# Designing a minibinder for a LuxR-family response regulator

The target is a LuxR-family DNA-binding response regulator from Bacillota, possibly just one domain of it.

Target sequence: MNVIIVDDDRLVVSSLNTILETDPEIRVVGSGYSGAEALHLCQRLCPDLLLIDIRMDGLSGIEAAKRLMNQNPKAKYCF

Starting binder sequence: NGGLIAYINFPEDPKDLKKIKKIVNIVKKFKKLSKIVRKLLKEGKIDEAYRLVAEVYEESPEMRIIGEALAEIIEEILEN

Co-folded model of the target and the binder:
Amino acid sequence: MNVIIVDDDRLVVSSLNTILETDPEIRVVGSGYSGAEALHLCQRLCPDLLLIDIRMDGLSGIEAAKRLMNQNPKAKYCF
Amino acid sequence: NGGLIAYINFPEDPKDLKKIKKIVNIVKKFKKLSKIVRKLLKEGKIDEAYRLVAEVYEESPEMRIIGEALAEIIEEILEN
């Protein structure tokens, strides 16, 4: 399972990388710190799962998710 | 506050959906706890932050990795 993690808190991103990779079936294939980076990473890497914080400066997580859903109508997200 | 969005590239296997739900729950719990830790540190309550980490670490074997990550956050913040 390929995962991308995006949060503007760099310690949160680093910690989640460590926590999730304890499961050998999970691979964190990219990390980012903004909604714009989330869009770029998802378009390039096509992950199975994007974990993105709702609130970030600039392009928010919810705005990034809306754009990704328009590109892939089968995408789902939850809070 | 601190909500999380999961974008799923629509898995067909129900086993993958169950794993994704577990991942989302772990991430939500960690983000909530990290926010509490940061608040305690901002308020100068360093002993309380470490006590919270100890409680998380002792909660269950599954929570040990979260406890370890929270301890690392405390140490990184206090070094700066």
């Amino acid at each position: 399972m390929n995962v991308i993690i995006v949060d503007d808190d760099r310690l949160v991103v680093s910690s989640l990388n460590t926590i999730l990779e304890t499961d050998p079936e999970i691979r964190v294939v990219g990390s980012g710190y903004s909604g714009a980076e989330a869009l770029h990473l998802c378009q390039r890497l096509c992950p199975d799962l994007l974990l993105i914080d709702i609130r970030m400066d600039g392009l928010s997580g919810i705005e990034a998710a809306k754009r990704l859903m328009n590109q892939n109508p089968k995408a789902k997200y939850c809070f | 506050n601190g909500g999380l969005i999961a974008y799923i590239n629509f898995p067909e296997d129900p086993k993958d959906l169950k794993k994704i739900k577990k991942i989302v729950n772990i991430v939500k719990k960690f983000k909530k706890l990290s926010k509490i830790v940061r608040k305690l540190l901002k308020e100068g309550k360093i002993d309380e932050a470490y006590r919270l980490v100890a409680e998380v670490y002792e909660e269950s074997p599954e929570m040990r990795i979260i406890g370890e990550a929270l301890a690392e956050i405390i140490e990184e913040i206090l070094e700066n």

All structures and outcomes here are model predictions, untested by experiment.

## N1S+P11I+K19L

What follows from two loop substitutions and a leucine in the binder's first helix?

Predicted affinity is higher. L19 gives up lysine's salt bridges to target D23 and E25, keeps its contact with M1 and reaches hydrophobic I26, while binder K22 takes over the bridge to D23. I11 gains packing against target D48, and S1 only grazes the surface. Added packing may explain the gain, though no substitution is isolated. This candidate becomes the template, the design on which further substitutions are made.

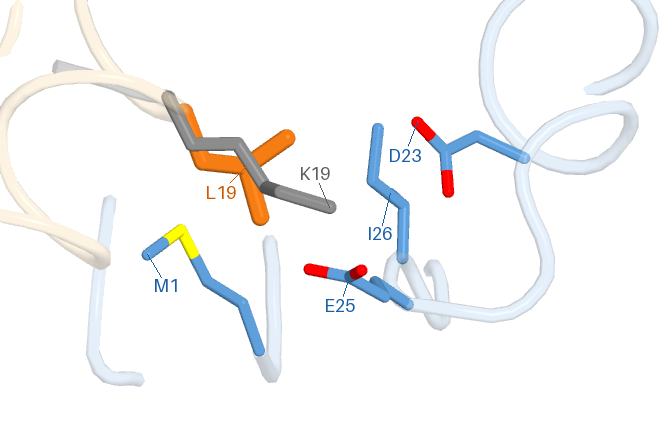
K19L beside target M1, D23, E25 and I26, with the old side chain gray, the new one orange and target residues blue. These views use one predicted model apiece and draw its polar contacts as dashes; the text goes by what most predictions agree on, which may be fewer bonds.

## F30L+R38A+E76R

How does the template respond to these substitutions in helices 1 and 3?

The candidate is less likely to bind, by the model. F30 spans target V12, S15, L16 and I19, whereas the smaller leucine reaches only S15 and L16. A38 loses the salt bridge to target D9, and R76 still rests on L11. Either loss could be responsible.

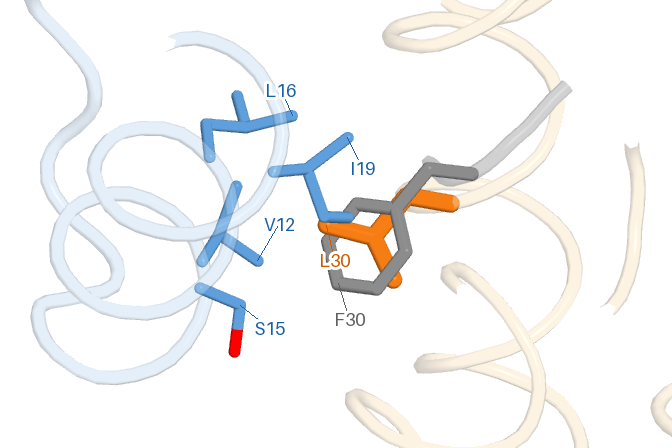
F30L with target V12, S15, L16 and I19.

## A6E+Y7F+L19P

What if two strand substitutions accompany a proline in helix 1?

Predicted affinity drops. The binder's strand shifts register, changing backbone partners: position 6 moves from target C78 to I52, and position 7 from L50 to C78. This puts charged E6 against target I54, Y77 and F79, a plausible penalty. P19 scarcely reaches target M1, and proline tends to disrupt helices.

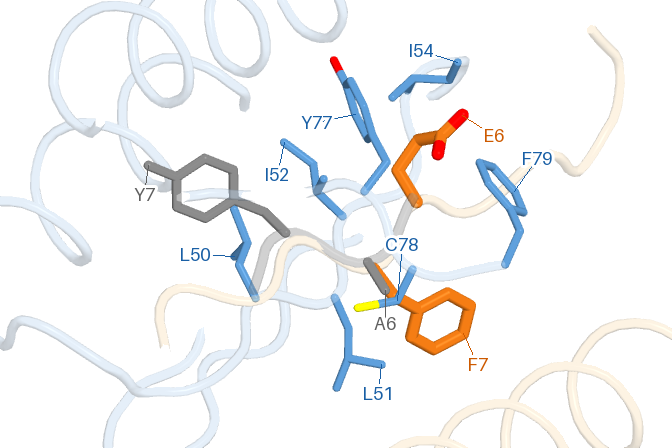
Y7F and A6E near target L50, I52 and C78, with the old binder overlaid on the new pose.

## K31T+R38W+E76R

What happens when three charged helix residues are replaced?

The model rates binding as less likely. K31 bridges target D7 and D53, and R38 bridges D9; neither T31 nor W38 holds a steady contact. R76 stays on target L11. Removing two positive charges and adding one elsewhere probably leaves this acidic patch poorly matched.

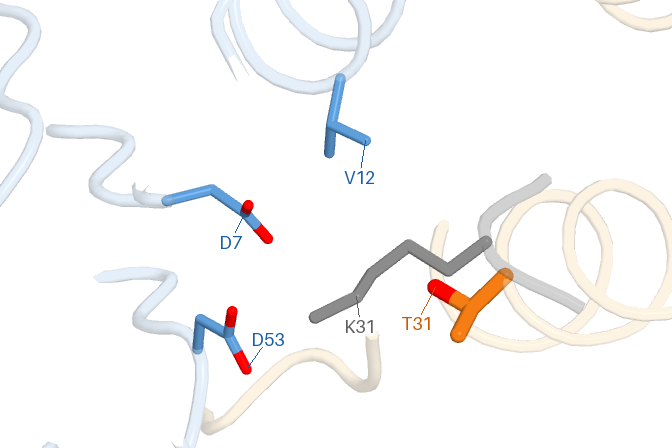
K31T with target D7, V12 and D53.

## S1V+L4E+I11L

How do three substitutions in the loops flanking the strand fare?

They lower predicted affinity. Position 4 leaves hydrophobic target L51, and its new glutamate lies against I54, making a backbone hydrogen bond there as the strand shifts. V1 brushes target R55, and L11 retains the contact with D48. Placing a charge against a nonpolar side chain may be the cost.

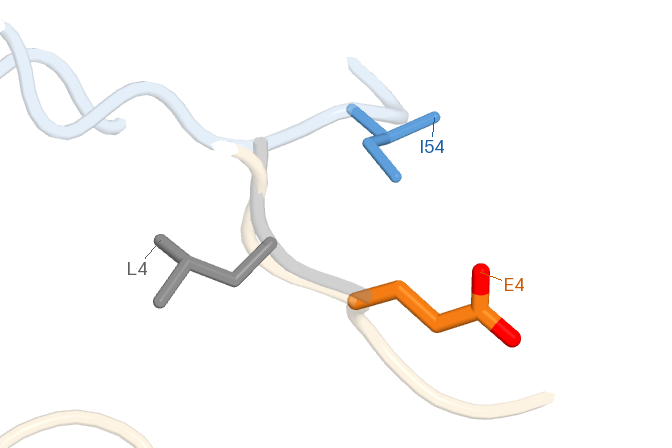
L4E near target I54, with the old binder overlaid on the new pose.

## I5Y+V27L+I65S

What comes of enlarging strand position 5 and helix position 27 while shrinking helix position 65?

Binding becomes less likely in the model. I5 fills a largely hydrophobic pocket that includes target I54, I62, A65, Y77 and F79. Tyrosine, perhaps too bulky, lies instead by D7, L51, I52 and D53, and its hydrogen bond to D7 apparently does not compensate. L27 trades target L20 for L51, and S65 loses T22.

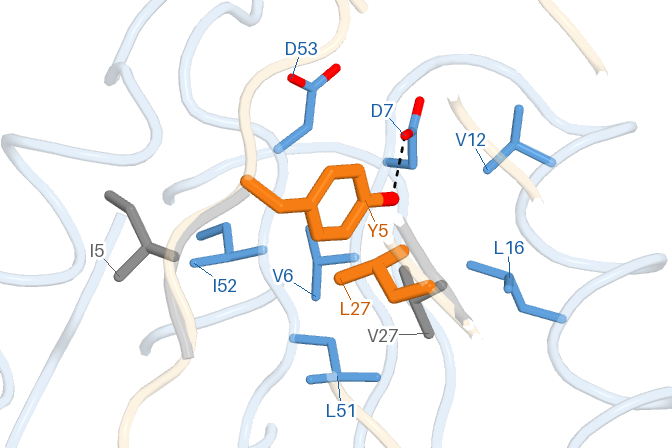
I5Y and V27L with target D7, L16, L51, I52 and D53.

## I8E+I26Y+I73T

What is the effect of more polar residues in the strand and helices 1 and 3?

Predicted affinity is lower. E8 forms a salt bridge with target K76 but loses the backbone hydrogen bond to it. Y26 turns a glancing contact with target I19 into packing, and T73 remains on L11. Weaker strand pairing or threonine's smaller nonpolar surface may outweigh the additions.

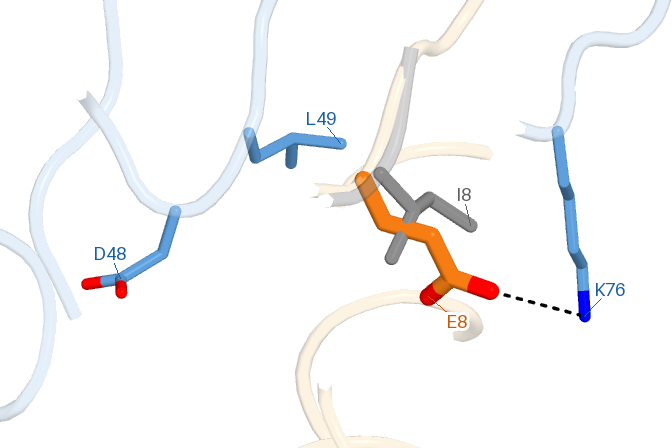
I8E with target D48, L49 and K76.

## A6G+V27A+F30E

How does a glycine in the strand fare with two substitutions in helix 1?

This candidate is modelled as less likely to bind. E30 hydrogen-bonds to target S15 but loses V12 and sets a charge against hydrophobic L16 and I19, probably a poor trade. A27 exchanges target L20 for L51. G6, a flexible residue that seldom stabilizes strands, switches backbone partner from target C78 to I52.

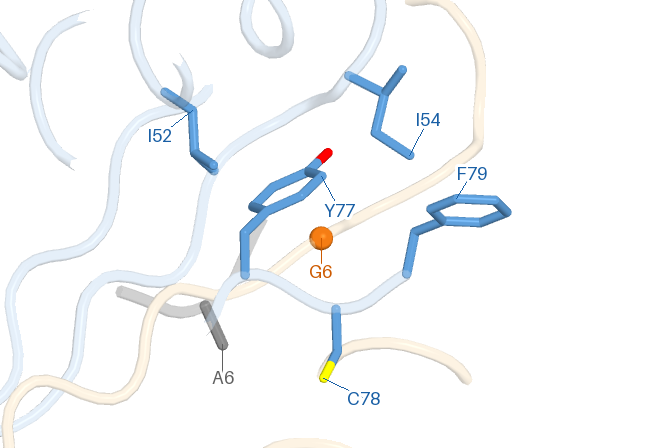
A6G near target I52 and C78, with the old binder overlaid on the new pose.

## L4G+A6L+N9A

What do these substitutions in and just before the strand do?

Predicted affinity is about the same, so the template stays. The strand shifts: G4 pairs with target I54, and A9 with K76 instead of D48. L6 packs against target I52, A65, Y77 and F79, plausibly making up for the displaced I5. A shifted register is therefore not always costly.

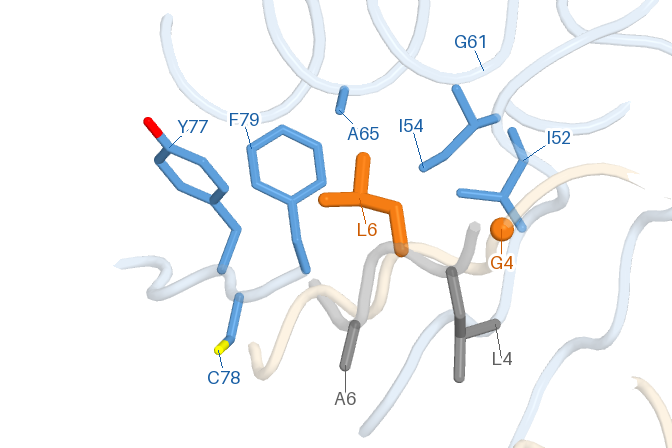
A6L and L4G near target I52, I54, Y77 and F79, with the old binder overlaid on the new pose.

## F10L+K22H+S34F

What results from one substitution after the strand and two in helix 1?

The modelled likelihood of binding hardly moves. F34 reaches target D9, L11 and V12, where serine only skimmed V12, and L10 settles against K74. H22, however, loses the salt bridge to target D23. Gains and losses may cancel, and nothing is carried forward.

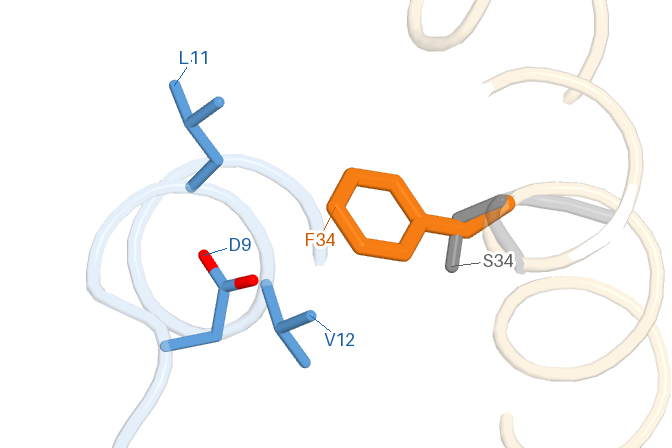
S34F with target D9, L11 and V12.

## L4F+Y7F+K28Y

How do aromatic substitutions in the first loop, the strand and helix 1 compare with the template?

Predicted affinity stays level, and the template is kept. F4 rests on target L51 as leucine did. F7 preserves tyrosine's packing, losing only the hydrogen bond to target L68's backbone, and Y28 drops the one to F79's backbone. Neither bond appears essential.

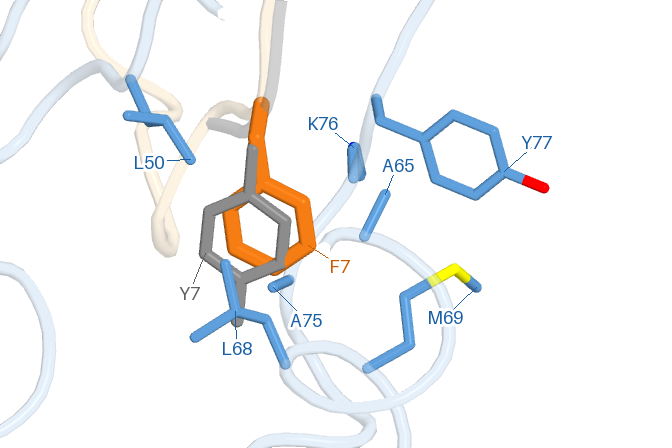
Y7F with target L50, L68, M69, A75 and Y77.

## I5L+Y7I+I8D

What happens when three strand residues change together?

The candidate is about as likely to bind, by the model, and is not adopted. L5 fills nearly the same pocket as isoleucine, while I7 packs on target L50, A65 and Y77. D8 keeps the backbone bond to target K76 that E8 lost. Intact pairing and hydrophobic packing may explain the tolerance.

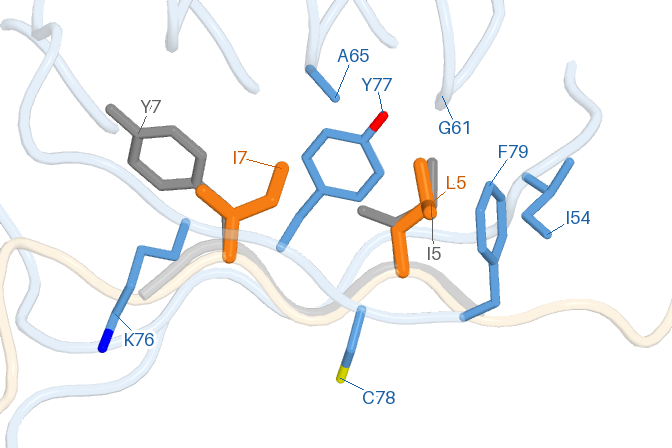
I5L and Y7I with target I54, G61, A65, Y77 and F79.

## I8R+F30L+K31R

What about arginines in the strand and helix 1, with leucine at position 30?

Predicted affinity falls. R8 loses the backbone bond to target K76, and L30 again misses V12 and I19. R31 bridges target D7 and hydrogen-bonds to V6's backbone, but merely packs against D53. The binder's strand also loses its bonds to target I52 and I54, leaving several possible causes.

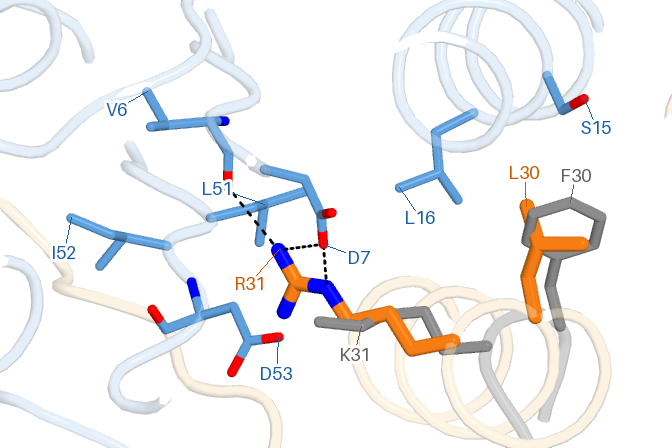
K31R and F30L with target V6, D7, S15, L16 and D53.

## F30E+I65V+I73T

How does glutamate in helix 1 fare with two smaller residues in helix 3?

The model finds binding less likely. E30 again lies against target L16 and I19, without phenylalanine's reach to V12 and S15. V65 keeps target I19 and T22, while T73 swaps packing on L11 for a hydrogen bond to S15. Thinner hydrophobic coverage of this target helix is a likely reason.

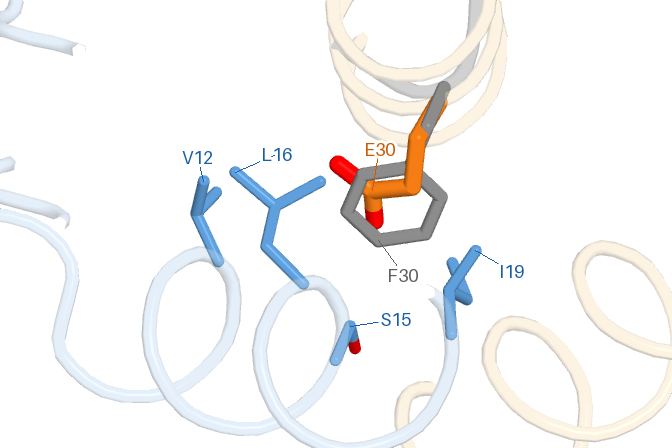
F30E with target V12, S15, L16 and I19.

## G3A+Y7A+L40Y

What do alanines in the first loop and strand, plus a tyrosine in helix 1, bring?

Predicted affinity is essentially unchanged, so the template stands. A7 gives up tyrosine's broad packing and pairs with target C78. Binder I8 now pairs with and packs on target L50, perhaps compensating. A3 trades its backbone bond to target I54 for packing on F79, and position 40 remains off the interface.

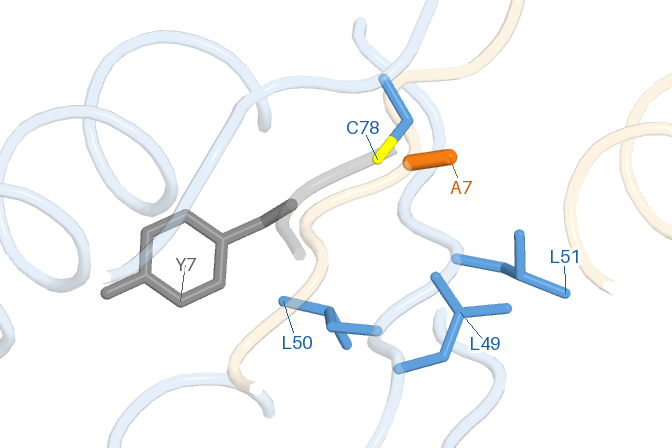
Y7A near target L50 and C78, with the old binder overlaid on the new pose.

## K31S+R38N+E76K

What if small polar residues enter helix 1 and a lysine enters helix 3?

Modelled affinity is lower. S31 and N38 make no lasting contact, losing the salt bridges to target D7, D53 and D9, while K76 stays on L11. The parallel with K31T+R38W+E76R suggests these bridges matter, although both candidates also reverse the charge at binder position 76.

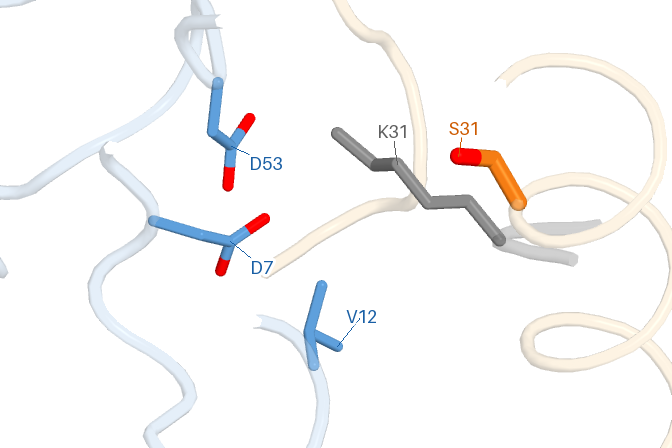
K31S with target D7, V12 and D53.

## Y7A+N9S+K21E

How do two smaller strand residues fare with a charge reversal in helix 1?

This candidate is more likely to bind, by the model, and becomes the template. A7 moves from target L50 to pair with C78, and S9 leaves D48 and N72 to pair with K76. In this register, binder I8 packs on target L50, A65, M69 and Y77, and F10 on C42, P47, D48, N72 and A75.

That packing may help, but Y7A also appeared in a candidate that gained nothing. Position 21 has no steady contact before or after, so the contacts cannot apportion credit.

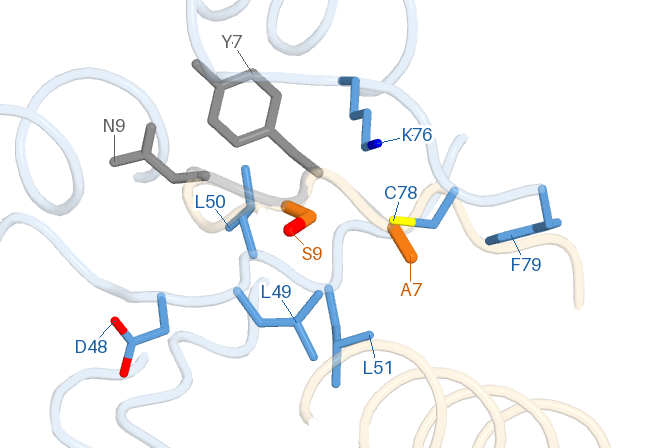
Y7A and N9S with target D48, L50, K76 and C78.

## A7Y+I11R+I20Y

What happens with larger residues in the strand, the following loop and helix 1?

Predicted affinity decreases. Y7 keeps pairing with target C78 and packs on L51 and C78, without regaining its former site. R11 adds a salt bridge to target D48, and Y20 keeps isoleucine's partners, M1, L49 and C78. These contacts do not explain the decline, though binder V27 loses target L20 and I73 loses L11, possibly through crowding.

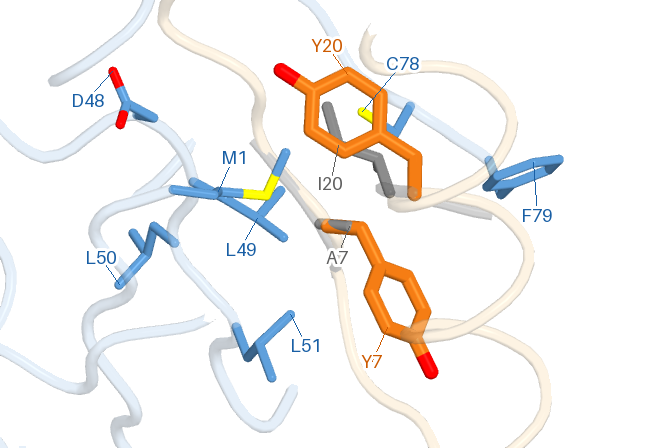
A7Y and I20Y with target M1, L49, L51 and C78.

## E12L+I23L+V27P

How does a loop leucine fare alongside two substitutions in helix 1?

Predicted affinity is far lower. L12 gains packing on target K76, L23 loses L51, and P27 still touches L16 and L20. Such modest changes hardly account for the drop. Proline lacks the backbone NH that a helix needs, so it may destabilize this central binding helix.

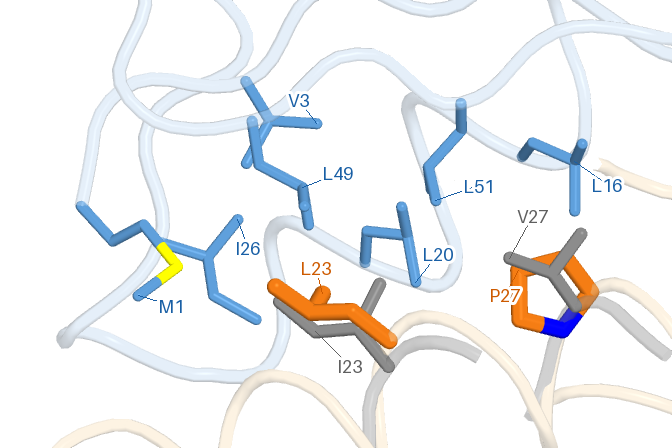
I23L and V27P with target L16, L20, I26, L49 and L51.

## What this target wants from a binder

The best design overall carries N1S+P11I+K19L and Y7A+N9S+K21E. Its predicted affinity is higher than the starting binder's, and its interface is modelled with confidence.

Final binder sequence: SGGLIAAISFIEDPKDLKLIEKIVNIVKKFKKLSKIVRKLLKEGKIDEAYRLVAEVYEESPEMRIIGEALAEIIEEILEN

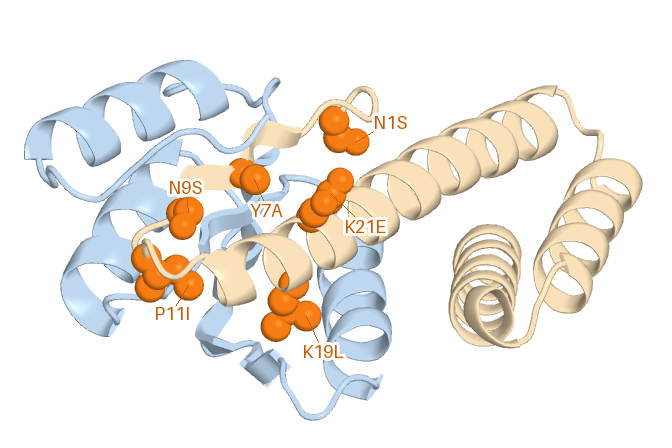
The final complex, with the target pale blue, the binder pale orange and side chains that differ from the start as orange spheres.

Because substitutions came in groups, preferences at single positions are inferences. The predictions favor a strand that pairs on both edges: binder positions 4, 6, 8 and 10 with target I54, I52, L50 and D48, and positions 7 and 9 with C78 and K76. In this register, small residues at 7 and 9 accompany hydrophobic anchors at 8 and 10.

They also favor nonpolar side chains at binder positions 19, 20, 23 and 27, covering target M1, L16, L20, I26, L49 and L51. Phenylalanine suits position 30, where every candidate replacing it has lower predicted affinity. Isoleucines at 65 and 73 cover target I19 and L11, while positively charged K31 and R38 meet target D7, D53 and D9.

The predictions argue against proline in helix 1, charges against hydrophobic patches, and stripping the basic residues from the acidic patch. An extra salt bridge or hydrogen bond does not by itself ensure higher predicted affinity.